The target was a bifunctional deaminase-reductase C-terminal domain-containing protein from Gammaproteobacteria, possibly just one domain of it: MFGLGKQRLSLSTKECELIDNQISEVLHNVMARLISGDFLVAGGTSVLIKKYEIDSRPLIISICDDGVVDIAGQEKNVESISSLLRKNQ

The starting binder was an antibody Fv: VH: QVHLQQSGAELLRPGTSVKMSCKASGYTFTDFWIGWTKQRPGHGLEWIGDIDPEDGDTNYNEKFKGKATLTADKSSSTAYMQFSSLTSEDSAIYYCARLDSKSPYIYITGYWGQGTSVTVSS VL: DIILTQDELSNPVTSGESVSISCRSSKSVVNSKEFDVLNWFLQRPGQSPQLLIYLALLRLSGVSDRFSGSGSGTDFTLEISRVKAEDVGVYYCQQTYEDPPTFGGGTKLEIK

This is the structural model for those sequences.
């Protein structure tokens, strides 16, 4: 097993918590199931990642420490969730 | 702003050693592991190993154990890789990369050096 | 070692069209947190590898949304829409599920 690093993520601002709560609420309303989560550094930013299951398909949400959100998964689920997140703004 | 600057091309004879460098700037050197990759035509990309600059802890691909030695110098923010007993099979481009993330077994190499070309000829 | 197999593209791609690049793993790369630990890189001519996609699906910050990853377990695809001249190069998948991390053999993209 190669190199478990000393990787540290610091994603704890109040703004990031609010964004995570908003996303969690939207995903709950569409009956998504939280599978797992982790904290990473990617491209120089700290990132919270969460994997969900919607309609037996995976969806991954990433929240950067600058407040940027990305969504990856089946195209129609990404489009639907992105639309709902914009409306809750 | 994160930058990894690698040392220049090397032309070497079989049986000798080479030590190449990877100087980091634009971030705190000891916060991230540095990984090394070999690229040779017809053999693709091969992971060699990685090093934690904070304490010098290393991991090696078994294929390169005894061949490669990874070190780091905190004071100069520089990682090094030394190859011993060079053969023509060591002719390749060698890259260093910062491991933005290694946990849990998620390796993200967002920043790469420009590569060091090594040529071993008789 | 985990072997990653990438197919060749049979012909240069027409600019503006879409292309799919495949990667097949000899073993599932799903980790204990249920993430597929598979990365995609582009190496443009004369350049070092550039990370595009991590965890099979996520675009690295700054990567064009014309790139999308899909797949799980052992079968993965990188899709490139509206292919441009700047997309020319060799695409590699990489697993980091188990040591040593390994790369696929690469898929060369050329534009006619």
């Amino acid at each position: 097993m190669f190199g478990l690093g000393k990787q540290r993520l610091s994603l704890s601002t109040k703004e990031c918590e609010l964004i995570d709560n908003q996303i969690s609420e939207v995903l709950h309303n569409v009956m998504a199931r939280l599978i797992s989560g982790d904290f990473l550094v990617a491209g120089g930013t700290s990132v919270l990642i969460k994997k969900y299951e919607i309609d037996s398909r995976p969806l991954i949400i990433s929240i950067c420490d600058d407040g940027v959100v990305d969504i990856a998964g089946q195209e129609k689920n990404v489009e639907s969730i992105s639309s709902l997140l914009r409306k809750n703004q | 702003q994160v930058h990894l600057q690698q040392s220049g091309a090397e032309l070497l004879r079989p049986g000798t050693s080479v030590k190449m460098s990877c100087k980091a700037s634009g971030y705190t050197f000891t916060d991230f592991w540095i990984g090394w990759t070999k690229q040779r035509p017809g053999h693709g990309l091969e992971w060699i190993g990685d090093i934690d600059p904070e304490d010098g802890d290393t991991n090696y691909n078994e294929k390169f154990k005894g061949k490669a030695t990874l070190t780091a110098d905190k004071s100069s923010s520089t990682a090094y890789m030394q190859f011993s007993s060079l053969t023509s099979e060591d002719s390749a481009i060698y890259y260093c990369a910062r491991l933005d993330s290694k946990s849990p077994y998620i390796y993200i190499t967002g920043y790469w050096g420009q590569g060091t070309s090594v040529t071993v000829s008789s | 070692d985990i072997i990653l197999t990438q197919d060749e593209l049979s012909n240069p791609v027409t600019s503006g069209e879409s292309v799919s690049i495949s990667c097949r793993s000899s073993k599932s790369v799903v980790n204990s947190k249920e993430f597929d630990v598979l990365n995609w890189f582009l190496q443009r001519p004369g350049q070092s590898p550039q990370l595009l996609i991590y965890l099979a699906l996520l675009r690295l910050s700054g990567v064009s949304d014309r790139f999308s990853g899909s797949g799980s377990g052992t079968d993965f695809t990188l899709e490139i829409s509206r292919v441009k001249a700047e997309d020319v190069g060799v695409y590699y998948c990489q697993q980091t599920y188990e040591d040593p991390p390994t790369f696929g053999g690469g898929t060369k993209l050329e534009i006619k």

The site consisted mostly of strands, with hydrophobic side chains such as Leu40, Val41, Ile49 and Ile60, a loop at Gly43 and Gly44, and charges including Lys6, Asp38 and Lys51. Binder residues always carry VH or VL here, and the rest belong to the target. Numbering is sequential along each chain.

Every structure and effect on binding was computed from a model of the interface, and none was measured. Each round was compared with the reference, the best design up to that point.

## Round 1: VH Asp100 and Pro104

We begin with two swaps in CDR-H3, VH D100N and P104Q. VH Asp100 had packed against Val41 and hydrogen-bonded to the backbone of Gly43 and Gly44, while VH Pro104 only grazed Asp38.

With these swaps, the binder was predicted to hold the target less firmly, and the reference stayed. The variant could not be placed reliably. Asparagine may have accepted those hydrogen bonds less well, or the loop may have needed proline's stiffness.

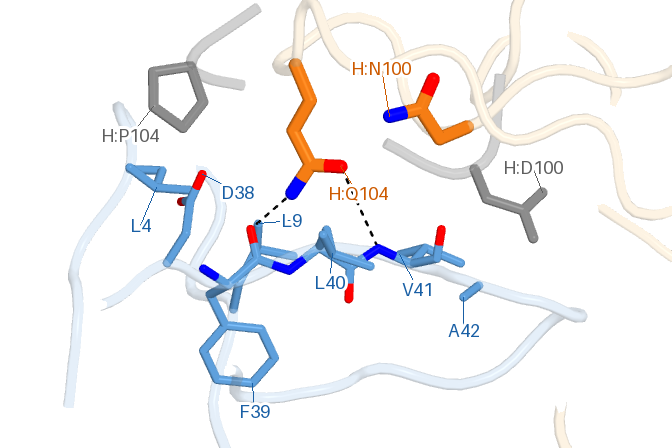
VH D100N and P104Q near the target stretch from Asp38 to Ala42, with old side chains in gray, new ones in orange and target residues in blue. The close-ups each come from a single predicted structure, whose polar contacts are dashed; the description keeps to bonds found in a majority of the models.

## Round 2: VL Leu55

VL L55S changed a CDR-L2 leucine that made only glancing contact with Leu40 and Ile49.

Against the reference, this variant lost heavily on predicted affinity and was dropped. No dependable pose emerged. Such light contacts hardly explained the loss, so the leucine's bulk may also have supported neighbouring loops.

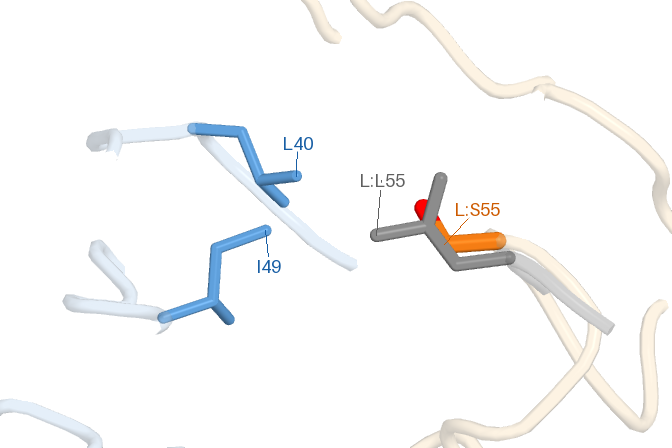
VL L55S beside Leu40 and Ile49.

## Round 3: VH Asp100 and Tyr111

VH D100G came with VH Y111F. Both original residues hydrogen-bonded to the target's glycine loop, and the tyrosine also rested on Gly43.

For modelled binding, the pair was strongly detrimental, and neither swap was kept. The binder's position became uncertain. Glycine and phenylalanine offer no side-chain hydrogen bonds, so the starting pose plausibly lost two anchors at once.

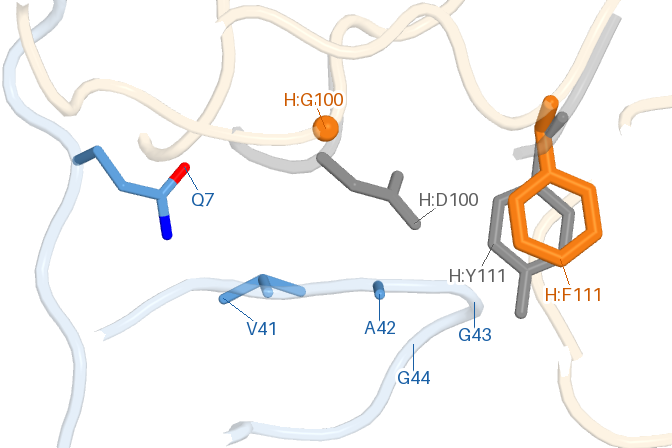
VH D100G and Y111F, laid onto the earlier pose, near Val41, Ala42, Gly43 and Gly44.

## Round 4: VL Lys33 and Leu58

Next came VL K33L and L58F. In CDR-L1, the lysine lay against Asp38, formed a salt bridge with it, and made a backbone hydrogen bond to Ser36. In CDR-L2, the leucine touched Ile60.

With both swaps, the binder was expected to grip the target more firmly, and it became the reference. VL Leu33 gave up the salt bridge but kept the backbone bond and packed against Ser36 and Asp38. VL Phe58 spread across Ile49, Ile60, Ser62 and Asp70.

The pose also shifted. VH Lys102 settled onto Phe39, Leu40 and Val41, while VH Asp100 lost its bonds to the glycine loop and VH Tyr111 lost its bond to Gly43. Broader packing probably outweighed these polar losses, though neither swap could be credited alone.

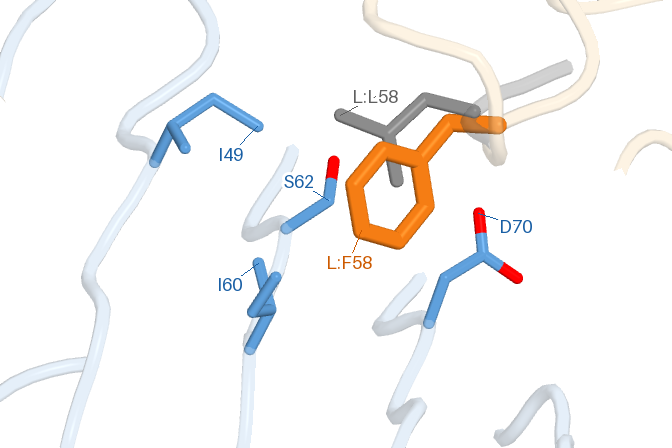
VL L58F, with the old binder laid onto the new pose, among Ile49, Ile60, Ser62 and Asp70.

## Round 5: VH Tyr111 and VL Phe35

VH Y111H was paired with VL F35L. The tyrosine now hydrogen-bonded to the Gly44 backbone, and the phenylalanine lay across Ile49, Lys50 and Lys51.

This variant fell far behind the reference on computed affinity and was set aside. It had no trustworthy pose. Histidine may have been too short for the hydrogen bond, or leucine too small to replace a flat ring.

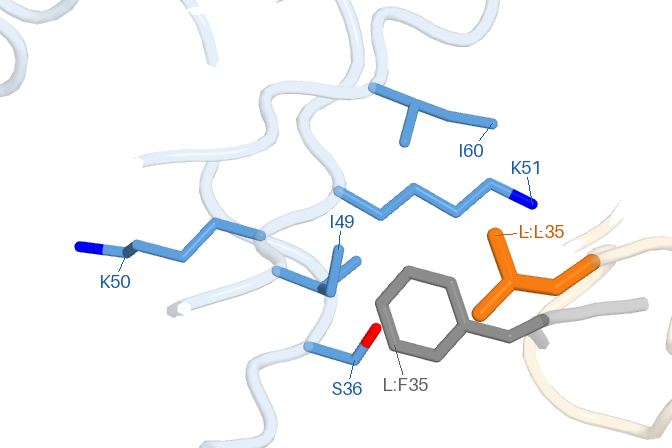
VL F35L near Ile49, Lys50 and Lys51.

## Round 6: VH Asp100 and VL Leu57

This round combined VH D100I with VL L57V. The aspartate still packed against Val41, and the leucine made a backbone hydrogen bond to Lys6.

For predicted binding, the combination was very harmful, so the reference stood. The model found no convincing placement. Both new side chains branch close to the backbone and might have strained their loops, but the old contacts did not explain the result.

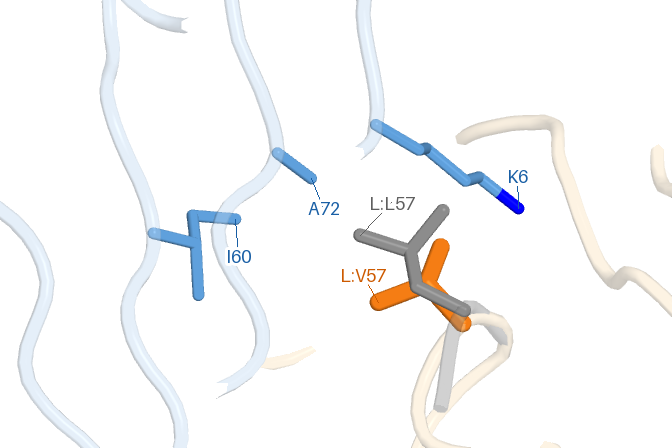
VL L57V, laid onto the earlier pose, near Lys6, Ile60 and Ala72.

## Round 7: VL Glu34

VL E34G removed a side chain that packed against Lys51 and formed a salt bridge with it. The residue also made a backbone hydrogen bond to that lysine.

With E34G, the binder was predicted to hold on about as firmly, and the reference was retained. Only the backbone bond survived. The salt bridge apparently added little, as is common when water competes for charged groups.

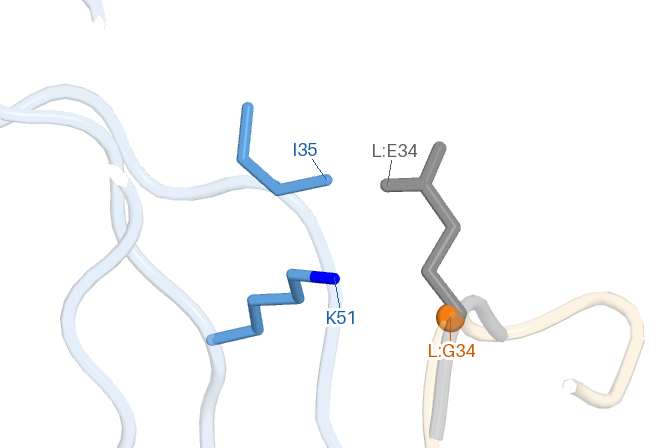
VL E34G beside Ile35 and Lys51.

## Round 8: VL Leu60

VL L60P altered a CDR-L2 residue that rested on Ala42 and Gly43.

Against the reference, the proline variant won on predicted affinity and took its place. VL Pro60 packed against Ala42 alone, so added contact was not the explanation. Proline restricts the backbone and may have steadied the loop in a suitable shape.

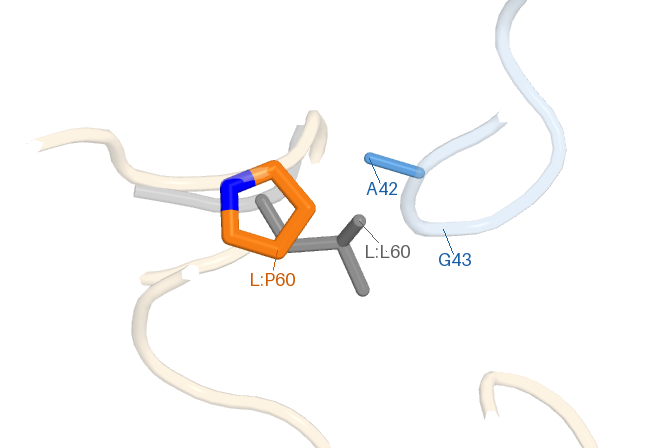
VL L60P beside Ala42 and Gly43.

## Round 9: VL Tyr54 and Leu55

VL Y54H and L55G changed two neighbours. The framework tyrosine covered Leu40, Ala42 and Val47 and hydrogen-bonded to Ser62, while the leucine now packed against Ile49.

For computed binding, these swaps were severely detrimental and were discarded. No reliable pose remained. Both reduced the bulk facing a hydrophobic patch, a likely cause that fitted the earlier L55S result, although the histidine's share stayed unknown.

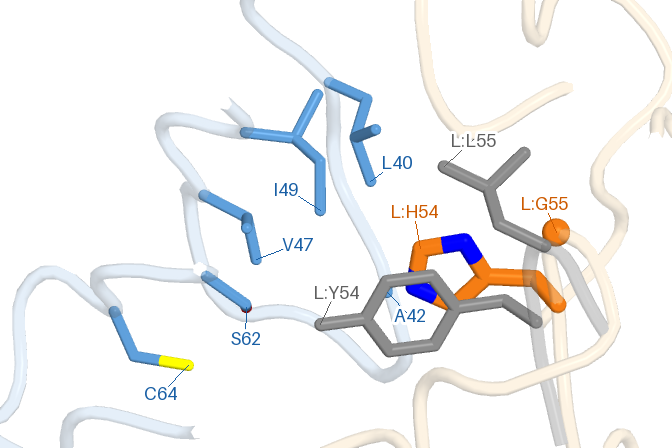
VL Y54H and L55G, laid onto the earlier pose, near Leu40, Ala42, Val47, Ile49 and Ser62.

## Round 10: VH Ser103

VH S103T added a methyl group to a CDR-H3 serine that hydrogen-bonded to Asp38.

With S103T, the binder was expected to hold the target less firmly, and the serine stayed. The threonine only brushed Asp38, and VH Lys102 lost its packing along Phe39 to Val41. VH Asp100 regained its glycine-loop bonds and VH Ser101 bonded to the Val41 backbone, apparently without making up the difference. The methyl may have nudged the loop out of position.

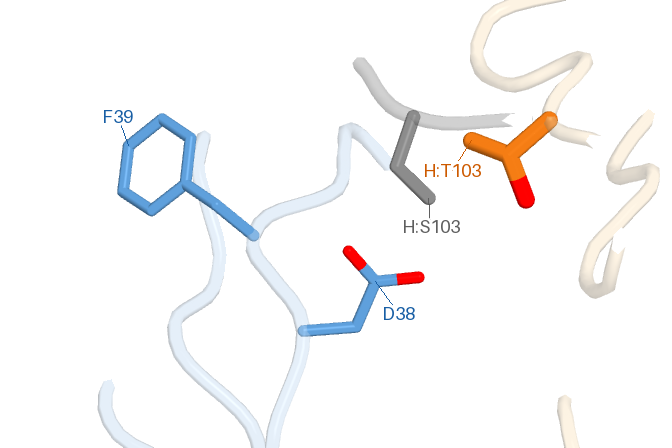
VH S103T beside Asp38 and Phe39.

## Round 11: VL Phe35

VL F35M replaced the ring lying over Ile49, Lys50 and Lys51.

Against the reference, this variant lost by a wide margin on modelled affinity and was not kept. Methionine packed only against Ile49, and VH Lys102 again left its strand. New packing by VH Ile108 and VH Tyr111 appeared, as did a salt bridge from VL Glu34 to Lys51. Together with the pair containing F35L, this suggested that hydrophobicity was not enough here without a broad, flat face.

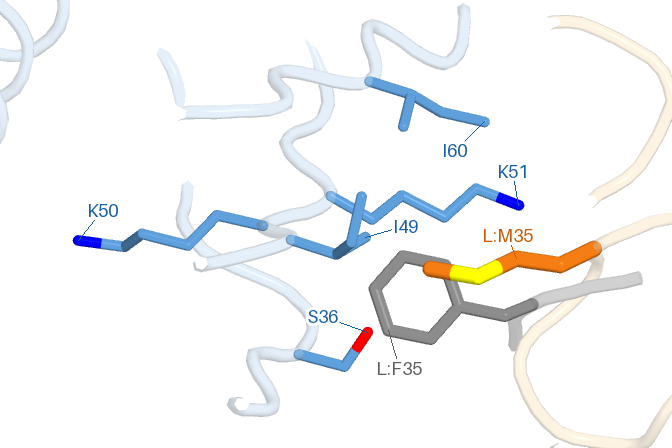
VL F35M near Ile49, Lys50 and Lys51.

## Round 12: VH Ile106

VH I106E changed a CDR-H3 isoleucine that sat against Asp38 and Leu40.

For predicted binding, I106E was highly detrimental, and the reference held. The glutamate made no lasting contact, and the VH Lys102 packing vanished, although VH Asp100 and VH Tyr111 picked up contacts with Gly43. A carboxylate was probably repelled by Asp38 and poorly suited to the nonpolar Leu40.

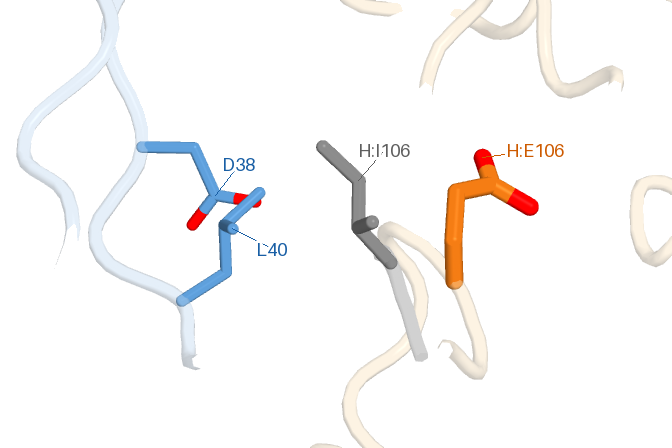
VH I106E beside Asp38 and Leu40.

## Round 13: VH Ile108 and VL Arg59

VH I108R came with VL R59M. The isoleucine lightly touched Leu40, Val41 and Ala42. The arginine made a backbone hydrogen bond to Arg8, with the two positive charges close together.

With this pair, the binder's computed hold was much weaker, and both swaps were dropped. Its pose was unresolved. Any relief of repulsion at Arg8 may have been outweighed by a long, charged side chain beside the hydrophobic strand, but the two effects could not be separated.

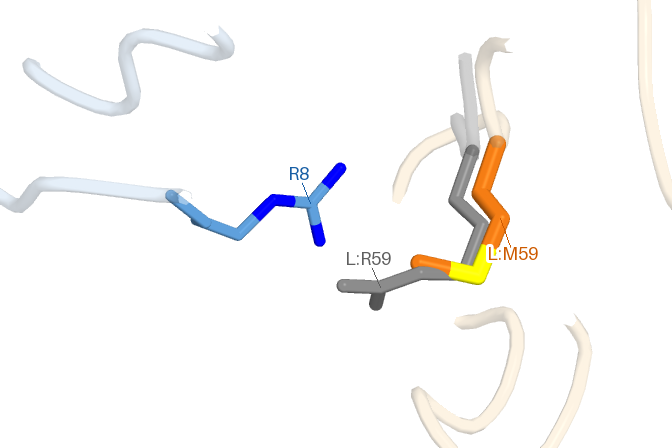
VL R59M beside Arg8.

## Round 14: VL Leu33

VL L33F enlarged the residue that packed against Ser36 and Asp38 and made a backbone bond to Ser36.

This variant trailed the reference badly on expected affinity, so the leucine remained. The binder could not be docked with confidence. Lysine and leucine had both been accommodated here, which suggested that the rigid ring was too wide.

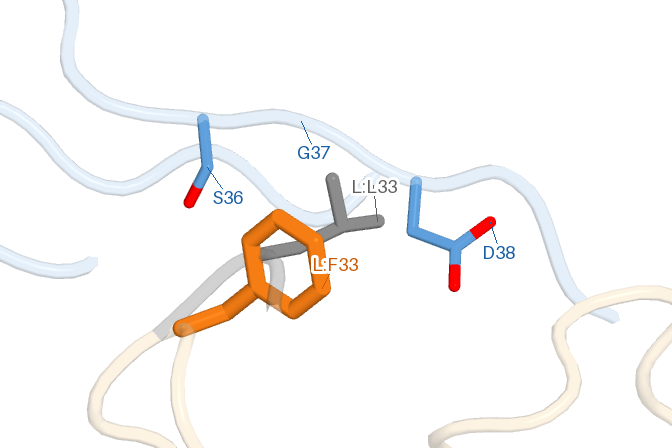
VL L33F near Ser36, Gly37 and Asp38.

## Round 15: VL Tyr97

VL Y97D changed a CDR-L3 tyrosine that had no consistent contact with the target.

For predicted binding, Y97D was beneficial, and the variant became the reference. The aspartate made no consistent contact either, so the contacts left the gain unexplained. An indirect effect on loop shape or charge was possible.

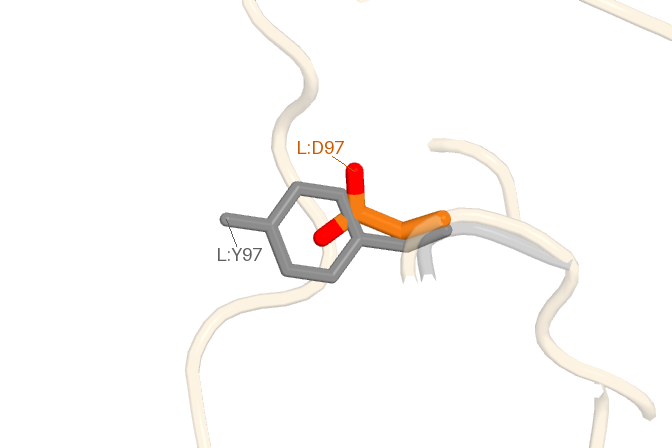
VL Y97D, with no target residue close enough to be drawn.

## What the predictions favored

The best design carried VL K33L, L58F, L60P and Y97D, with VH unchanged: VH: QVHLQQSGAELLRPGTSVKMSCKASGYTFTDFWIGWTKQRPGHGLEWIGDIDPEDGDTNYNEKFKGKATLTADKSSSTAYMQFSSLTSEDSAIYYCARLDSKSPYIYITGYWGQGTSVTVSS VL: DIILTQDELSNPVTSGESVSISCRSSKSVVNSLEFDVLNWFLQRPGQSPQLLIYLALFRPSGVSDRFSGSGSGTDFTLEISRVKAEDVGVYYCQQTDEDPPTFGGGTKLEIK

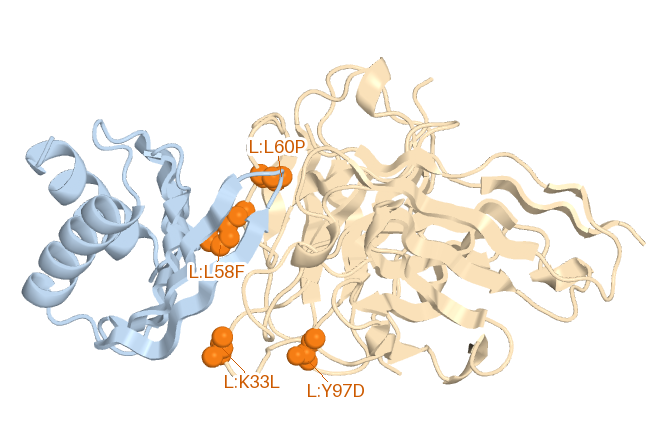
The whole final complex, with the target in pale blue, the binder in pale orange and the side chains that differ from the start as orange spheres.

Its interface was modelled with confidence, and its predicted binding was far better than at the start.

On VL, the predictions favored broad hydrophobic coverage of the strands. That meant an aromatic ring at VL 35 over Ile49 to Lys51 and leucine's bulk at VL 55. VL Tyr54 over Leu40 and Ala42 and VL Phe58 over Ile49 and Ile60 belonged to the same surface, though neither was varied alone. Leucine suited VL 33 and proline VL 60, while aspartate at VL 97 helped for unclear reasons.

On VH, they favored a small hydrogen-bond donor at VH 103 for Asp38, a nonpolar side chain at VH 106, and VH Lys102 lying along Phe39 to Val41. Every variant that replaced VH Asp100 or VH Tyr111 fared worse, but always with a second swap present.

The changes to avoid were trimming the hydrophobic side chains at VL 35 and VL 55, crowding VL 33 or VH 103, and placing an acid at VH 106 beside Asp38. The salt bridges to Asp38 and Lys51 appeared dispensable, and in these predictions the target rewarded well-fitted packing more than charge pairing.